# Side-chain requirements at a minibinder interface with FlbT

The starting design was a helical minibinder of 70 residues that lay across the helices of the flagellar protein FlbT, from an unclassified Geobacter, and reached its strands. All structures and binding outcomes described here were computed, and none was measured.

Target sequence: MSLKLHLKPYEKIILGGAVIKCGGTPVNFIVENNSVAILRQKDIMTEAGATTPARRIYFILQLMYIDNDARSPKYLEAFAELEQEMAAAAPSSRRYFVEIRDCIASGRLYKALKTAQELIGYEGQLVAQADKGLTTPASHQPAFGAPLASAVSP

Starting binder sequence: DLVEKLFGSEENRERYVRLMRRVAAEAATPKGRYELYQRLGSKRAVKEIRKAKGITEEEMAALKRAAKAE

Binder helices 1 and 2 set L6, F7, Y16, L19 and M20 against a largely nonpolar target surface including P53, M86, A90 and L126. Binder R22 and E26 formed salt bridges with target E85 and R56, respectively. Helix 3 crossed target E47 and F59, while helix 4 extended from target L63 and I66 to the strand residues K12, I14 and V19. Each step was compared with the parent sequence, meaning the best design up to that point.

## Helix 1 and the helix 4 face

With K5→H, the binder was predicted to hold the target about as firmly as before. Both lysine and histidine only grazed target S92, which suggested that little depended on this side chain. The starting design remained the parent.

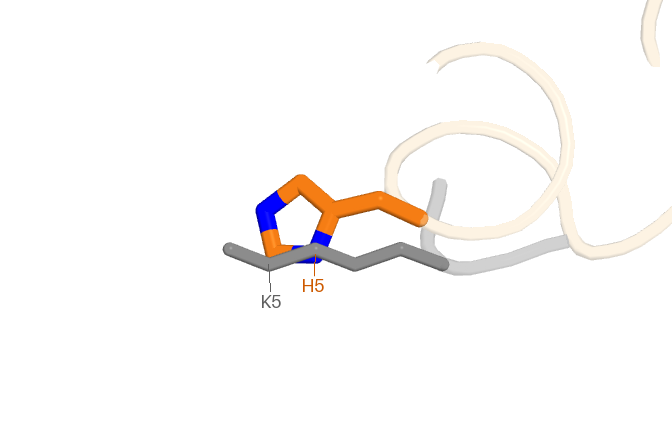
Binder K5→H, with the old side chain gray and the new one orange; target residues, blue in close-ups, are too distant to appear here. In every panel, a dashed line is a polar contact in that particular model; the text counts only contacts that most of the models share.

The affinity of the F7→V + K51→N + L63→V variant was estimated to be lower than the parent's, and it was set aside. Binder F7 had rested against target A90, L126 and Q129, whereas the smaller valine found no lasting partner. Binder N51 kept the lysine's contacts and added a hydrogen bond to target K12, and binder position 63 stayed out of the interface. Uncompensated loss of contact at position 7 was a plausible cause, although it was not isolated.

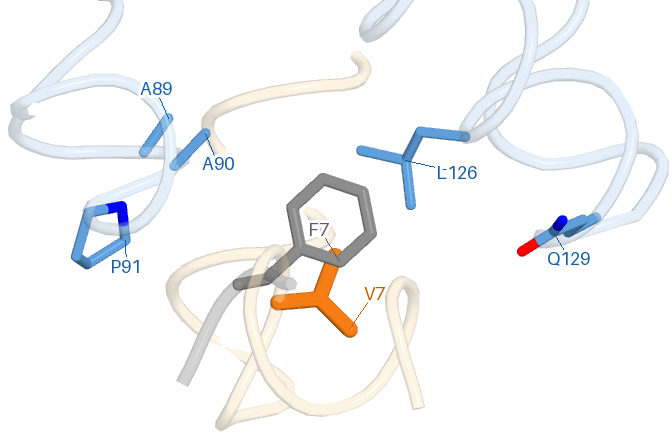
Binder F7→V beside target A89, A90, P91, L126 and Q129.

Carrying F7→D + R44→Q + A45→L, the binder was expected to bind much as before. Aspartate gave up the ring's contacts with target L126 and Q129 but hydrogen-bonded to target S92. Binder L45 reached target D67 as well as L63 and I66, while position 44 lost only marginal contacts. The new interactions may have offset the lost packing, and the parent was retained.

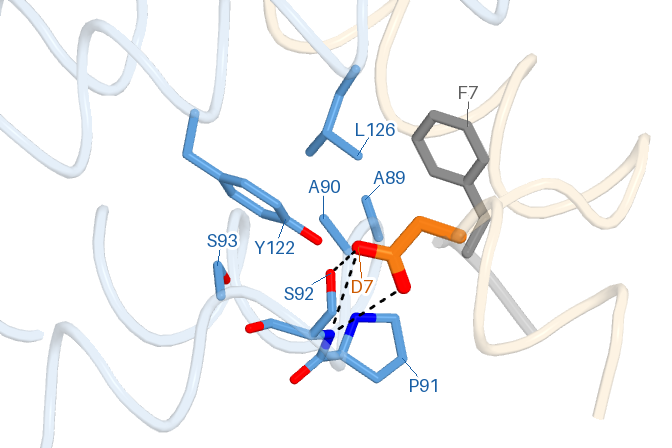
Binder F7→D with nearby target residues, including A90, S92 and L126.

K53→E was predicted to be neutral for binding relative to the parent. Glutamate lost the lysine's hydrogen bonds to the backbone of target Q41 and I44 but still lay against I44 and T46. A positive charge therefore seemed dispensable here. The substitution was not kept.

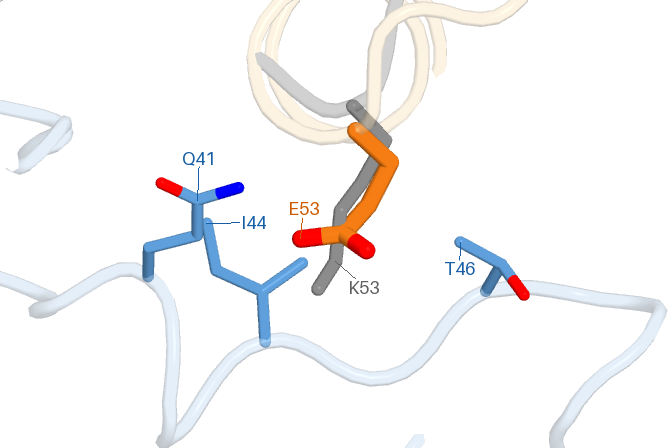
Binder K53→E beside target Q41, I44 and T46.

## Helix 4 and the peripheral positions

With R50→Y, the modelled binder held the target more firmly. The arginine in helix 4 had made no sustained contact, whereas tyrosine lay against target T46 and E47 and hydrogen-bonded to E47. A ring for packing and a hydroxyl suited to a carboxylate probably accounted for the gain, even though binder L40 and A45 lost some packing. This variant became the parent sequence.

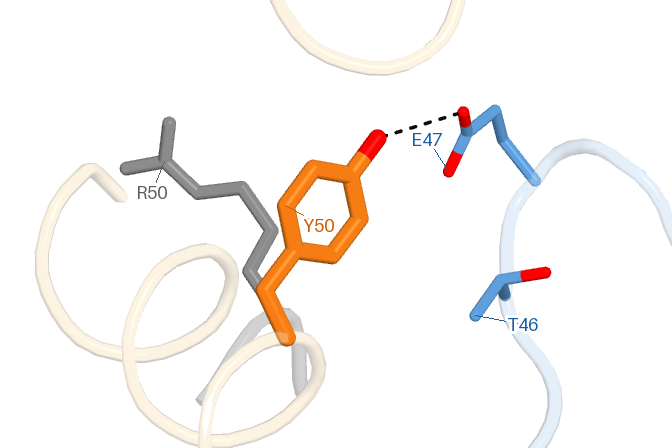
Binder R50→Y beside target T46 and E47.

The estimated affinity of the E70→Q variant was close to that of the new parent. Neither side chain engaged the target consistently from the binder's C terminus, so removing the charge presumably mattered little. E70 was retained.

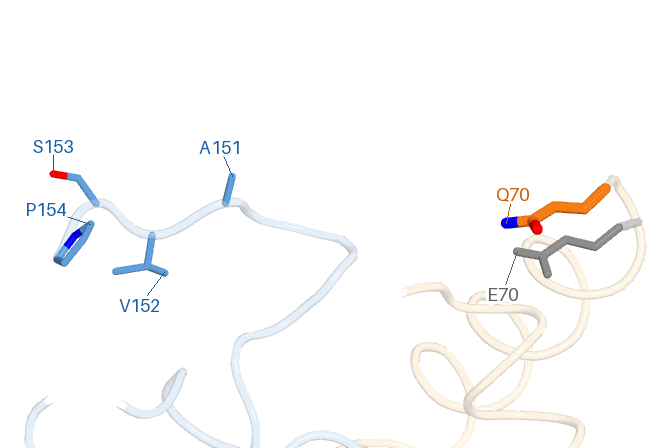
Binder E70→Q with target A151, V152, S153 and P154.

After A45→M, the binder was predicted to bind more readily. In the parent, alanine touched only target I66; methionine instead reached target E47, F59 and L63. Its long, flexible side chain may have fitted this partly hydrophobic surface well enough to outweigh a lost salt bridge between binder R44 and target D67. The methionine was carried forward alongside Y50.

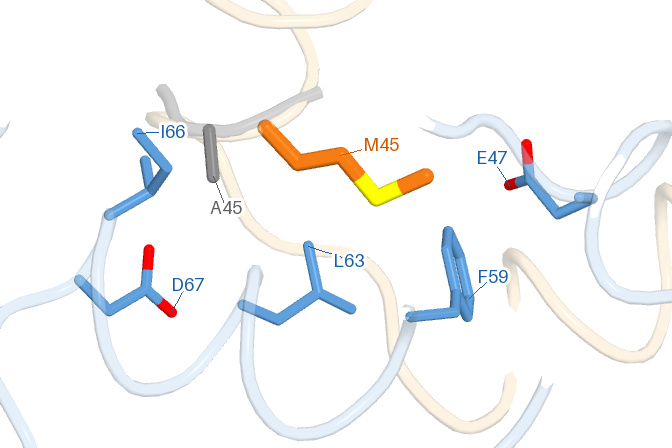
Binder A45→M among target E47, F59, L63, I66 and D67.

R13→Y + R39→Y + I55→Q was computed to be detrimental to binding and was not adopted. Binder Y13 contacted target A130 and L134 but lacked the arginine's hydrogen bond to the A130 backbone. Binder Q55 largely withdrew from target T46, and position 39 remained peripheral. Binder L2 and L6 also lost contacts, so the decline could not be assigned to one substitution.

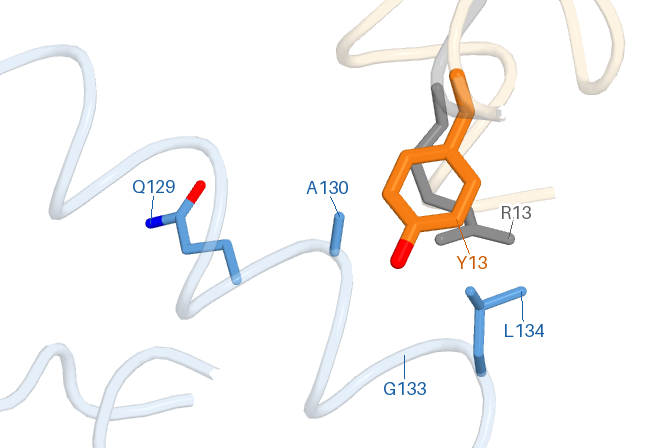
Binder R13→Y beside target Q129, A130, G133 and L134.

With M45→P + E48→I + K53→Q, the binder was predicted to hold the target less firmly. Proline touched target L63, I66 and D67 but lost the methionine's reach to E47 and F59; lacking a backbone amide hydrogen, it may also have disturbed helix 4. Binder I48 added contact with target I66, while Q53 left target T46 and hydrogen-bonded to Q41 and the I44 backbone. These effects could not be separated, and the parent stood.

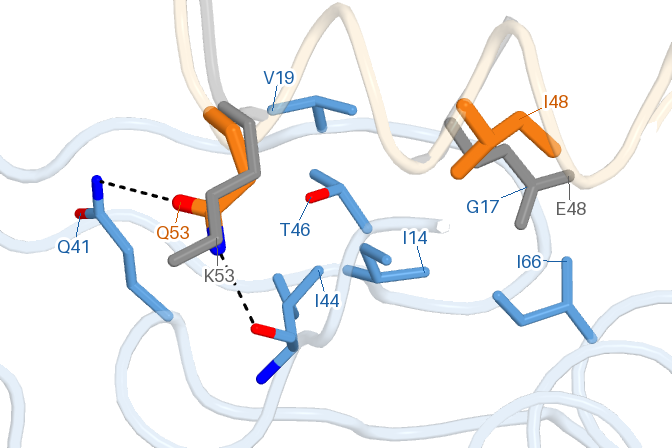
Binder K53→Q and E48→I with target residues including I14, G17, Q41, I44 and I66.

The affinity of the K53→M variant was estimated to be far below the parent's, so lysine stayed. Methionine kept contact with target I44 but exchanged T46 for F144, and binder M45 lost its hold on target E47 and F59. Since glutamate had been tolerated in an earlier parent, the site may have favored a polar side chain, although the contacts did not fully explain so large a drop.

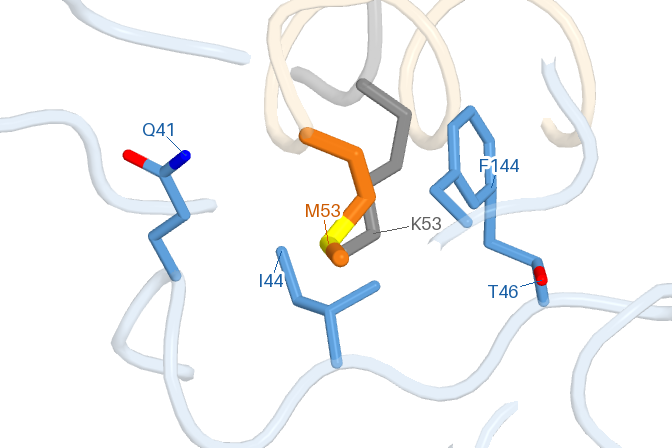
Binder K53→M with target Q41, I44, T46 and F144.

## The contacts of helices 2 and 3

Bearing Y37→L, the binder was expected to bind as before. The tyrosine only brushed target E47 in this parent, whereas leucine settled against it. Neighboring binder L36 gained target F59 but lost R56, among other exchanges that apparently balanced out. The parent was unchanged.

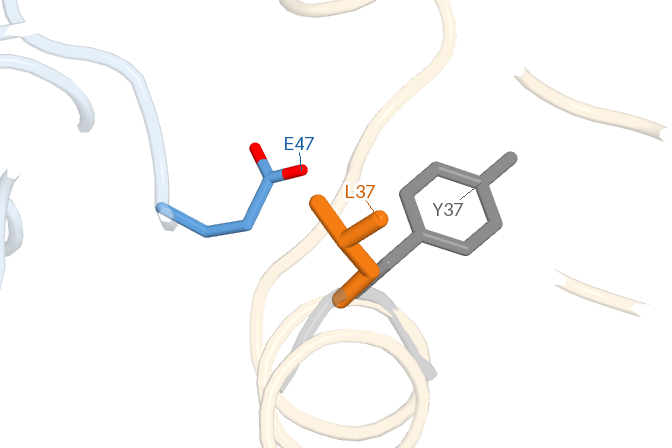
Binder Y37→L beside target E47.

R13→Q was modelled as neutral for binding and was not retained. Glutamine stayed against target A130, lost G133, and hydrogen-bonded to the backbone of Q129 in place of A130. Either polar side chain thus seemed able to serve the backbone of this target helix.

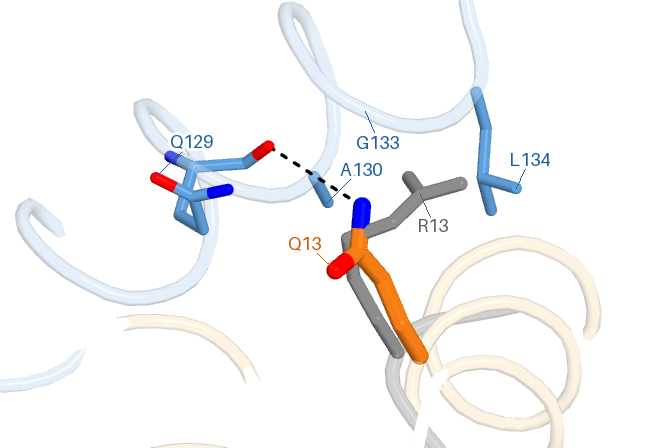
Binder R13→Q beside target Q129, A130, G133 and L134.

## The target's strands and helical surfaces

With Y37→L + M45→A + A52→V, the binder was predicted to hold the target more firmly, and this variant became the parent. Binder A52 had touched only target I14, whereas the branched valine also met K12, V19, Q41 and I44, plausibly filling space beside the strands. Binder L37 contacted target E47 and F59, both formerly reached by the methionine. The restored A45 lay against target L63 and I66 and hydrogen-bonded through its backbone to D67, while binder L40 gained target I60 and L63. Leucine alone had been neutral and alanine had earlier ranked below methionine, so the gain could have reflected the valine or a joint repacking. No step tested the valine alone.

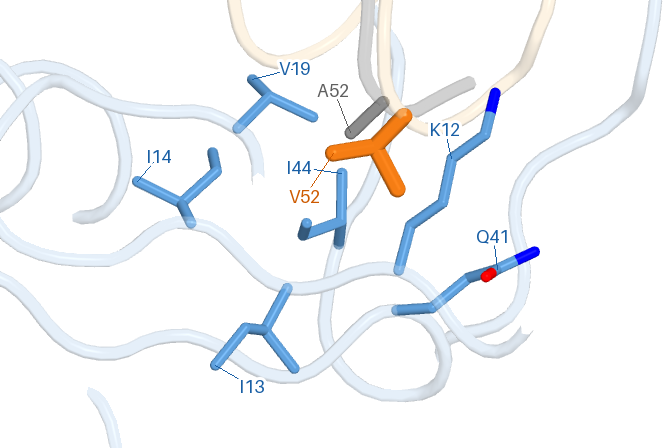
Binder A52→V among target K12, I13, I14, V19, Q41 and I44.

The L6→I variant had an estimated affinity close to the parent's. Isoleucine lost the leucine's packing against target Y122 and L126, kept Q129, and added a hydrogen bond between its backbone and that of target S92. The trade appeared even, and leucine remained.

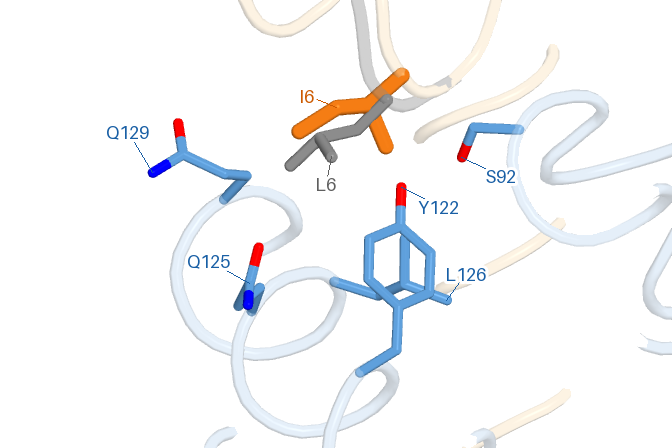
Binder L6→I with target S92, Y122, Q125, L126 and Q129.

Following I49→M, the binder was predicted to bind about as readily as the parent. Methionine preserved contact with target I44 and T46 but exchanged Q62 and I66 for F59. The site seemed to accommodate either hydrophobic shape, and isoleucine was kept.

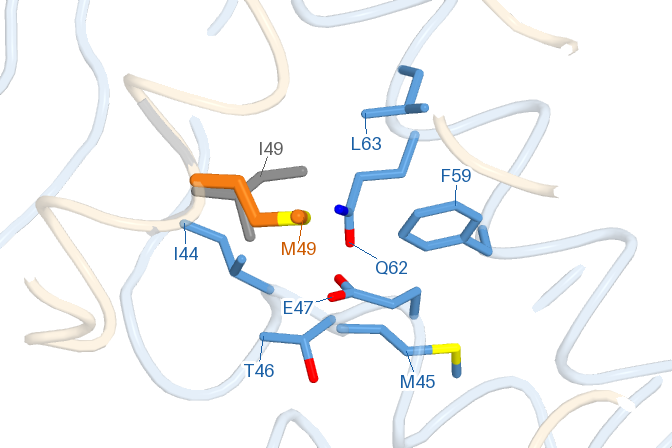
Binder I49→M among target residues including I44, T46, F59 and Q62.

R39→K + A45→P + E48→I was predicted to be strongly detrimental to binding. The binder shifted on the target, and lysine reproduced neither the arginine's salt bridge to target E81 nor its contact with A78. Proline made no stable contact, and binder I48 merely grazed target I20, whereas glutamate had lain against I14, G17 and V19. Proline 45 and isoleucine 48 had now appeared together in two poorer variants, suggesting that one or both hindered the seating of helix 4. The parent was retained.

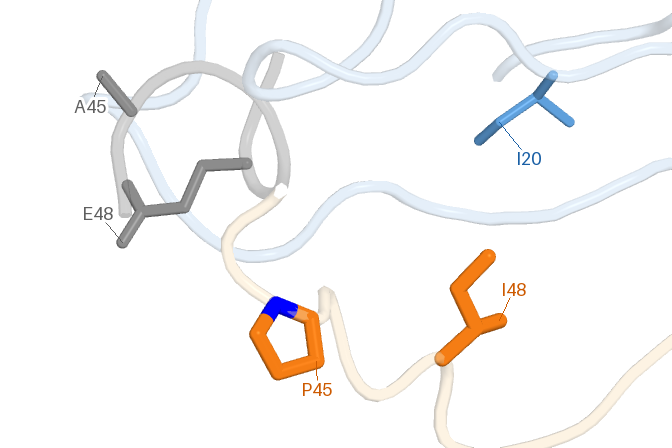
Binder E48→I and A45→P with target I20, the old binder overlaid on the new pose.

## The interface as a whole

The best design carried Y37→L + R50→Y + A52→V, with alanine again at position 45, and its predicted binding was far better than that of the starting design.

Final binder sequence: DLVEKLFGSEENRERYVRLMRRVAAEAATPKGRYELLQRLGSKRAVKEIYKVKGITEEEMAALKRAAKAE

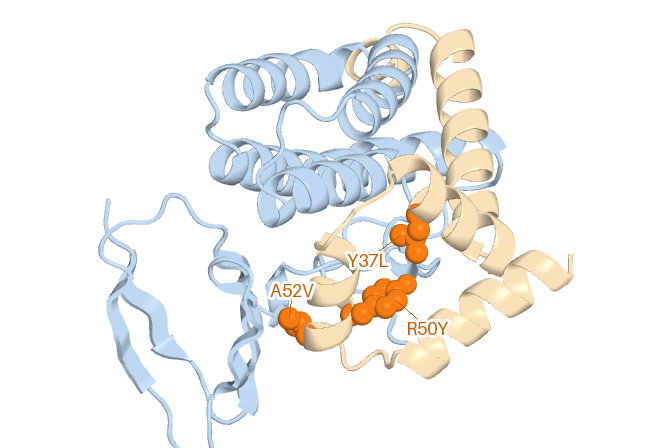
The final complex, with the target pale blue, the binder pale orange and side chains differing from the start as orange spheres.

The predictions favored a hydrophobic face with polar contacts at its margins. Binder L6, F7, Y16, L19 and M20 covered the target surface around M86, A90 and L126, flanked by the salt bridges of binder R22 and E26, although of these only positions 6 and 7 were varied. Binder L37 and L40 met target F59, and binder R39 paired with target E81. On helix 4, the favored arrangement placed tyrosine at 50 against target E47, isoleucine or methionine at 49, and valine at 52 beside the strands. Position 45 appeared to depend on its neighbors: methionine helped as a single substitution, but alanine featured in the best combination.

The predictions tolerated the polar pairs arginine or glutamine at binder position 13 and lysine or glutamate at 53. They argued most directly against methionine at 53 and, on the evidence of combined substitutions only, against leaving position 7 without a partner or pairing proline at 45 with isoleucine at 48.